Side-chain swaps in a minibinder against a ribonuclease 3 domain

The target is the DRBM domain of ribonuclease 3 from Dechloromonas aromatica.

Target sequence: DAKTRLQEWLQGRKKALPRYHLLEATGAAHEQRFEIACEIESPALRTVGHGSSRRIAEQVAAEKALKELLA

Starting minibinder: SALKEFLVAVSELMSEVAQEQDTITPEELSRKVERFARRHIGLFIEAQREEGISAEEFGDLLVDQFGDDDPNSVESIAVRLLRDALIRLAAAQ

This is the structural model for those sequences.
Amino acid sequence: DAKTRLQEWLQGRKKALPRYHLLEATGAAHEQRFEIACEIESPALRTVGHGSSRRIAEQVAAEKALKELLA
Amino acid sequence: SALKEFLVAVSELMSEVAQEQDTITPEELSRKVERFARRHIGLFIEAQREEGISAEEFGDLLVDQFGDDDPNSVESIAVRLLRDALIRLAAAQ
Repeated sequence: DAKTRLQEWLQGRKKALPRYHLLEATGAAHEQRFEIACEIESPALRTVGHGSSRRIAEQVAAEKALKELLA
Repeated sequence: SALKEFLVAVSELMSEVAQEQDTITPEELSRKVERFARRHIGLFIEAQREEGISAEEFGDLLVDQFGDDDPNSVESIAVRLLRDALIRLAAAQ
């Protein structure tokens, strides 16, 4: 999955692990939508993902970060 | 809202335990989760009332929303411990 791949990419280069921060949670308890930032220190990069769970939002953010790192 | 405030706090707990995944012992994790639950039980109950759901329902939603595919990950273990602690503490109120 994207989070694991991102972690491995950074660890292979001896870089700090990604940090994930909840930016927003909206909706009723059964219909929550999460907005989560994935932050990388080096190279400096911040992406945002959305999802119905923390895990989904983090995966989306990590996938975006990987696409930028591998471009 | 109480729900948003509580979910932000839970997210912060999950981030903290994830950063400690290679060093935290089961005993330390259990204590950290118990302290968190005791600190935030008031907010949990307020959120529960605002949403019109039972403590059991809310606890199960937390596991669904904050756990991952690996049931043995530190986050999955932490959120199950948290669910159990919150349900117990809510029943004691």

Every structure and outcome here is a computed prediction, not a laboratory measurement.

The first candidate makes the swap E57P in the starting binder, which serves as the reference, meaning the best design so far. Due to this swap, the predicted interaction is undermined. Binder E57 has no steady contact with the target, yet with proline there the complex cannot be modelled reliably. Proline lacks the backbone NH that a helix uses for hydrogen bonding, so it probably disturbs helix 3.

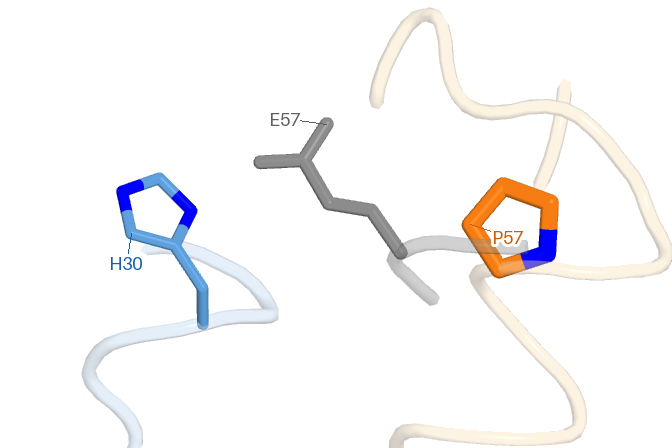
The swap E57P near target H30, with the old side chain gray, the new one orange and the target residue blue. Throughout, dashed lines are the polar contacts of just the one model drawn; the description keeps to bonds found in a majority of the models.

A candidate with K4E and Q65D is built from the reference, and it is predicted to be the far weaker binder. In helix 1, K4 forms a salt bridge with target E24. In helix 3, Q65 hydrogen-bonds to the backbones of target A29 and R54 and rests against Q32 and F34. The candidate has no dependable placement. Charge repulsion at position 4 and charge burial at 65 are both plausible causes.

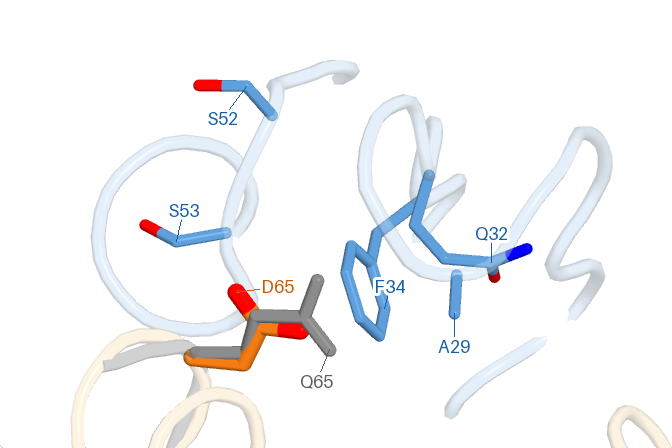
Q65D laid onto the reference pose, with target A29, Q32, F34, S52 and S53.

As modelled, D69L appears to leave the binder no better or worse at binding the target. The loop residue D69 lies against target R55 and forms a salt bridge with it, while leucine keeps only the packing. That charge pair seems to add little, or else nonpolar contact compensates for it. The reference keeps D69.

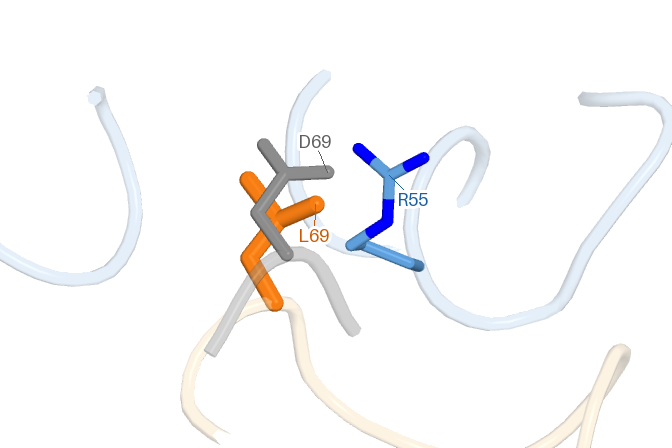
D69L beside target R55.

With E51W and F66L together, predicted affinity comes out far behind the reference. E51, in helix 2, touches target A29 and hydrogen-bonds to its backbone. F66, in helix 3, sits against target F34 and R54, and its backbone hydrogen-bonds to R54. The new contacts are too uncertain to read. Tryptophan removes a hydrogen-bond acceptor and leucine removes an aromatic ring, so either could be responsible.

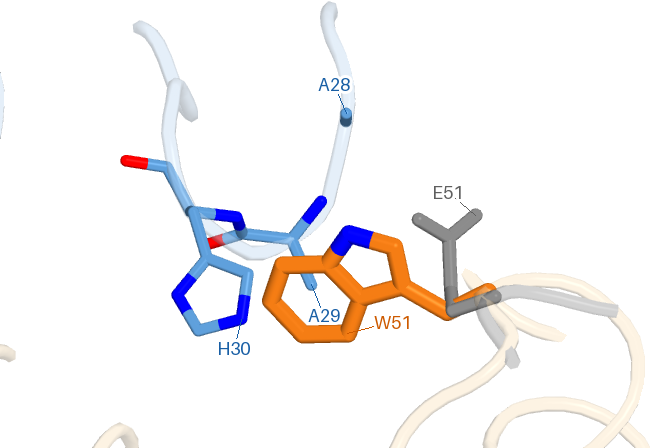
E51W laid onto the reference pose, with target A28, A29 and H30.

Should E57R be adopted, the target is expected to be held about equally tightly. Where glutamate has no steady partner, arginine only grazes target H30, and the reference stays as it is. Since this position tolerates a charge reversal, the earlier cost of proline more likely comes from the backbone than from the lost charge.

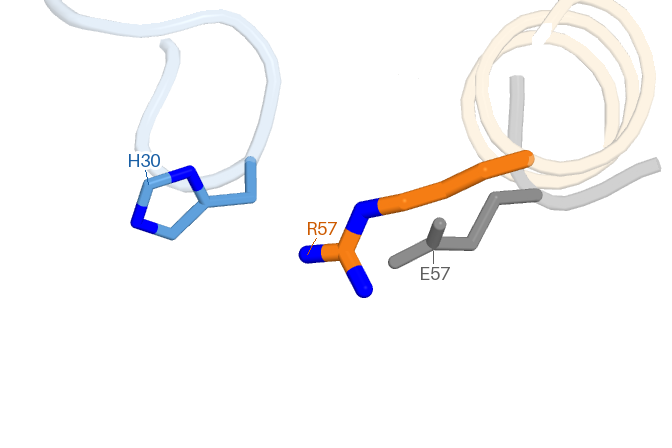
E57R beside target H30.

In silico, V8E with I53F should lower affinity sharply. V8 in helix 1 just brushes target L22, and I53, in a binder loop, just brushes target A29. After the swaps, no trustworthy binding arrangement emerges. A carboxylate next to leucine may be unfavorable, or the rigid ring may crowd the loop, but such light contacts do not settle the cause.

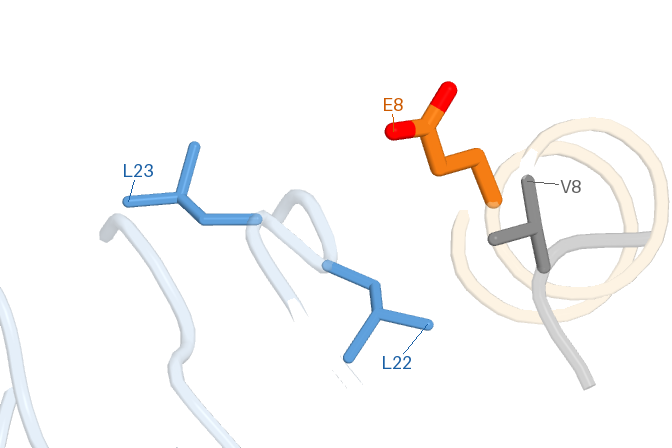
V8E near target L22 and L23.

The swap Q19F leaves the predicted interaction essentially undisturbed. Q19, in helix 1, makes glancing contact with target P18 and R19, whereas phenylalanine settles against R19. An aromatic ring can pair well with arginine, but closer contact brings no evident benefit here, and the swap is not kept.

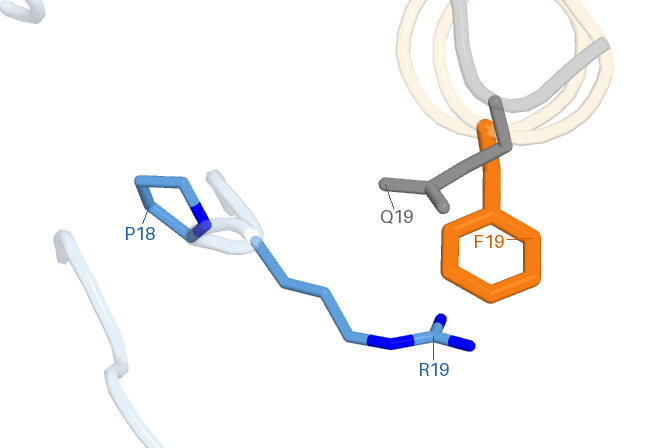
Q19F with target P18 and R19.

The L61S candidate, built from the same reference, is computed to be the weaker binder. L61 in helix 3 covers A29 and H30 in a target loop, and with serine the binder's position becomes uncertain. A small polar side chain probably cannot supply the nonpolar surface on which this loop rests.

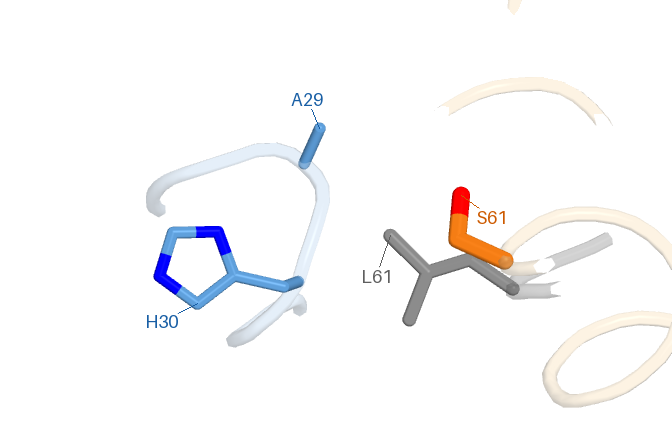
L61S facing target A29 and H30.

In the prediction, S11D appears to leave the binder far better at binding the target. S11 in helix 1 simply lies against target L22. Aspartate contacts both H21 and L22, hydrogen-bonds to the L22 backbone and forms a salt bridge with target R54. That arginine also gains a hydrogen bond from binder S15 and loses one to the backbone of binder F66. The likely advantage is that one carboxylate satisfies both a strand backbone and a nearby positive charge. This candidate becomes the reference.

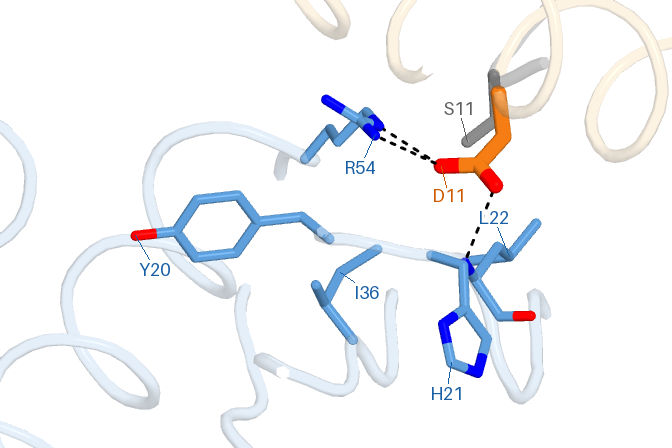
S11D among target Y20, H21, L22, I36 and R54.

Set against this reference, the predicted affinity of a candidate with D11E and E51R comes out far behind. No reliable complex is obtained. Glutamate keeps the charge at position 11 but may be too long to meet both the target's L22 backbone and R54. Arginine at 51 cannot accept a hydrogen bond from the target's A29 backbone. The two effects cannot be separated.

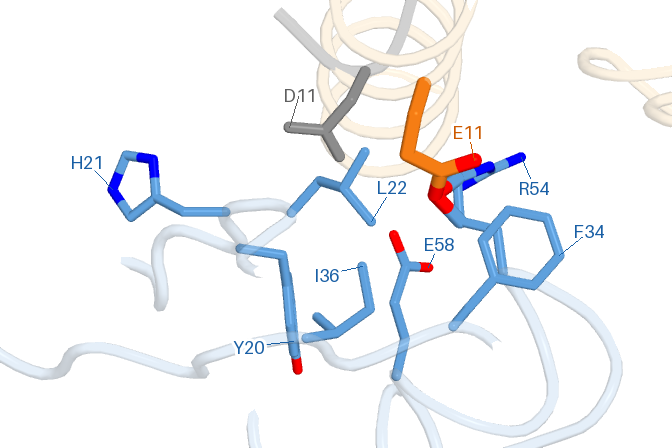
D11E with target Y20, H21, L22, F34, I36, R54 and E58.

Due to V8F, the modelled interaction is reinforced. Valine scarcely reaches target L22, while phenylalanine lies along L22, L23 and E24. The larger ring seems to fill the space between helix 1 and this target strand. F8 joins D11 in the reference.

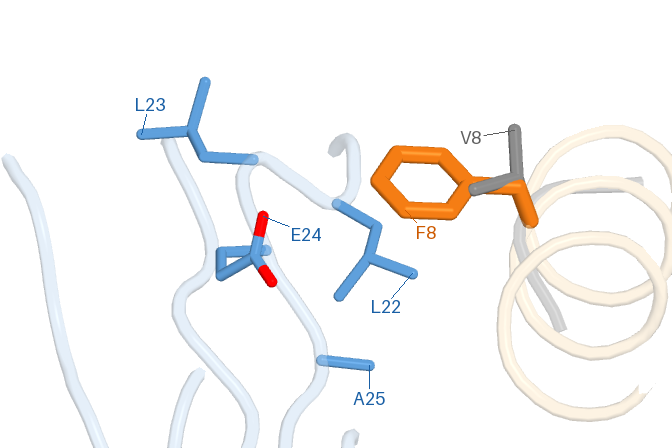
V8F along target L22, L23, E24 and A25.

The F8L candidate is made from that reference and is predicted to be the weaker binder. Leucine keeps the contact with target L22 but gives up L23 and E24. With both valine and leucine trailing phenylalanine, the position appears to reward reach and a broad face beyond hydrophobicity alone. F8 stays.

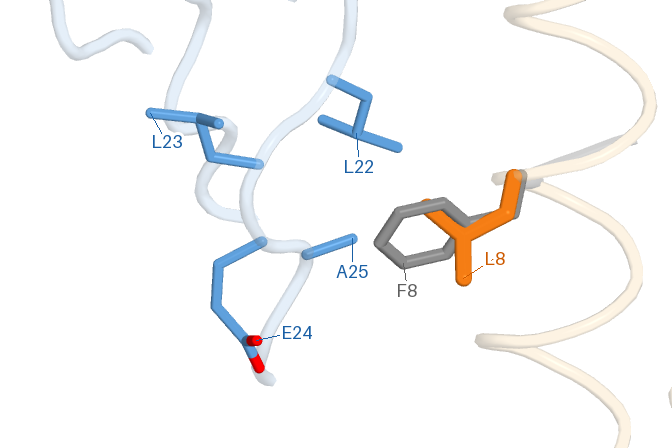
F8L along target L22, L23, E24 and A25.

As computed, Q21N with E51L appears to leave the binder far worse at binding the target. In the reference, the loop residue Q21 hydrogen-bonds to target Q7 and touches target L17, while E51 bonds to the backbone of target A29. The candidate cannot be placed with confidence. Asparagine may be too short, and a leucine side chain cannot hydrogen-bond. Each candidate that replaces E51 fares badly, which suggests that it matters, although each also carries a second swap.

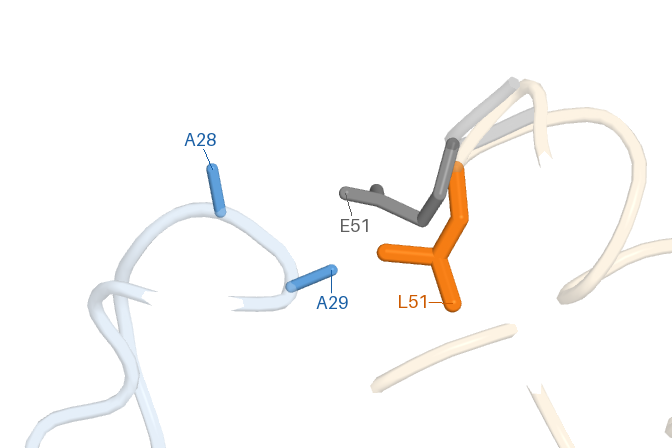
E51L beside target A28 and A29.

For D11V, predicted affinity comes out far behind the reference. Valine still touches target L22 but loses the H21 contact, the backbone hydrogen bond and the R54 salt bridge. Elsewhere, binder F8 loses contact with target E24, binder S15 its hydrogen bond to R54, and binder E75 a salt bridge with target K3. The bond from the binder's F66 backbone to R54 returns. This single swap supports the idea that the D11 carboxylate organizes the surrounding interface.

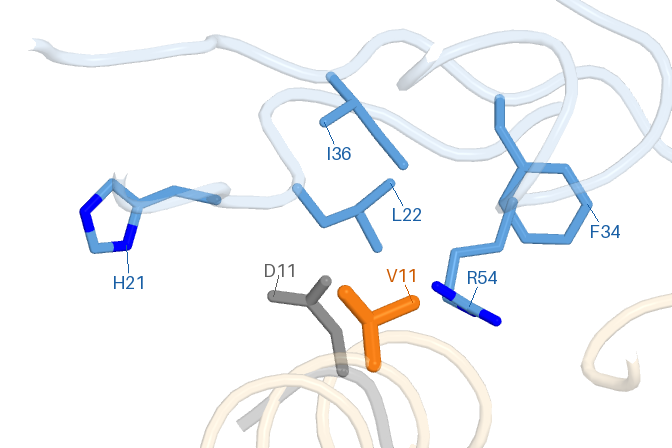
D11V among target H21, L22, F34, I36 and R54.

Should L61I and Q65L be adopted, the target is expected to be held more tightly. Both lie in helix 3. I61 covers target A29 and H30 as leucine does. L65 gives up the hydrogen bond to target A29 but keeps the packing against Q32 and F34 and the backbone-to-backbone bond with R54. A nonpolar side chain may suit the F34 ring better, though neither swap is tested alone. Both enter the reference.

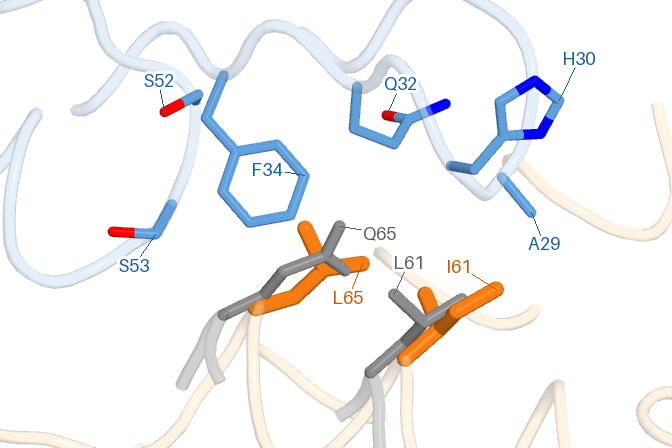
Q65L and L61I with target A29, H30, Q32, F34, S52 and S53.

In silico, Q19H with I24L should leave affinity about where it is. In the current reference Q19 rests against target R19, and histidine keeps that contact and adds a hydrogen bond. Binder position 24, in a loop, has no steady target contact with either side chain. As with Q19F, extra contact at this spot brings no clear gain, and neither swap is carried forward.

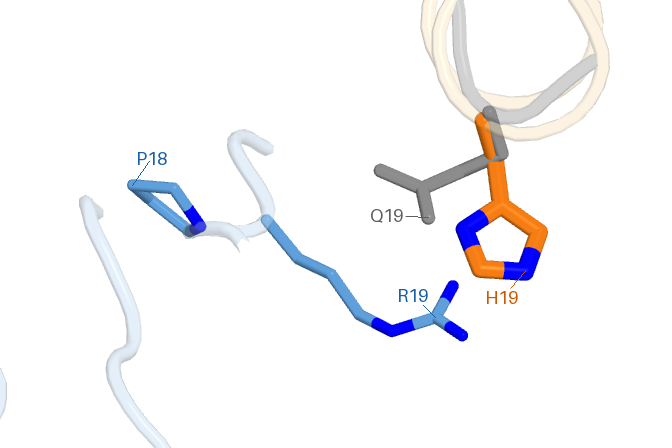
Q19H with target P18 and R19.

Due to D11A and L65D together, the predicted interaction is severely undermined. A11 retains only the contact with target L22, and binder S15 loses its hydrogen bond to target R54. D65 keeps target F34 and the backbone bond to R54 but no longer meets Q32. Losing the carboxylate at 11 probably hurts, as D11V suggests, and a charge against the F34 ring may add to the cost. The reference is unchanged.

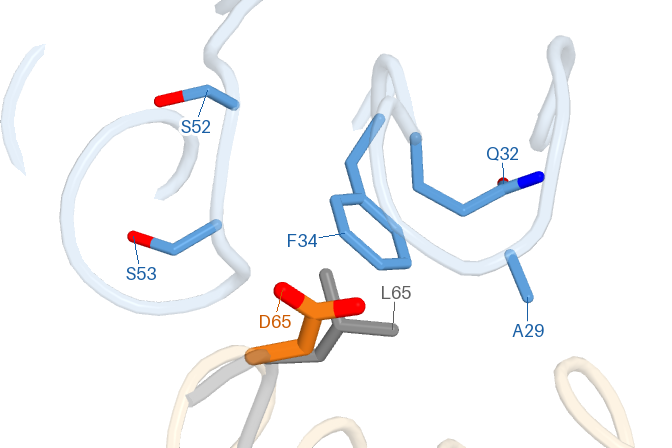
L65D with target A29, Q32, F34, S52 and S53.

The best design overall carries V8F, S11D, L61I and Q65L. It is predicted to bind far better than the starting design, and its interface is modelled with confidence.

Final sequence: SALKEFLFAVDELMSEVAQEQDTITPEELSRKVERFARRHIGLFIEAQREEGISAEEFGDILVDLFGDDDPNSVESIAVRLLRDALIRLAAAQ

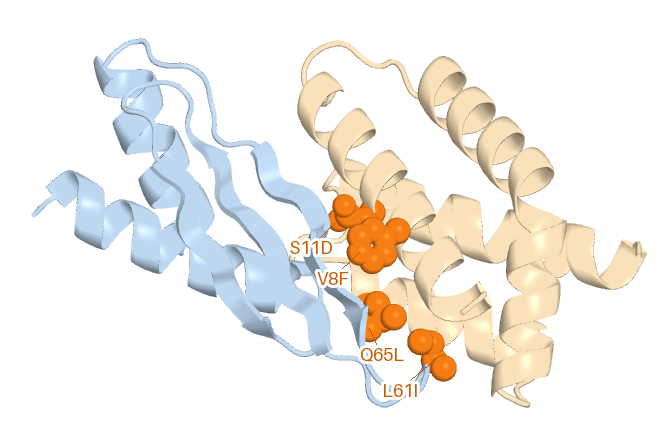
The final complex, with the target pale blue, the binder pale orange and the side chains that differ from the start as orange spheres.

Against this target, the predictions favor a helix 1 that follows the target strand from Y20 to E24. The clearest preference is aspartate at binder position 11, which links the target's L22 backbone to R54, with binder S15 also bonding to that arginine. Position 8 does best with a large aromatic side chain. On helix 3, the favored design presents nonpolar residues: I61 to target A29 and H30, L65 to Q32 and F34, and F66 to F34 and R54. It also keeps binder K4 paired with target E24 and binder E51 bonded to the target's A29 backbone, although the evidence for positions 4, 51, 65 and 66 comes only from paired swaps.

Binder positions 19, 57 and 69 tolerate some change without predicted gain. The predictions argue against proline within helix 3, a small polar residue at 61, a smaller side chain at 8 and the loss of aspartate at 11. Less certainly, they also disfavor a negative charge at 4, 8 or 65 and the replacement of E51.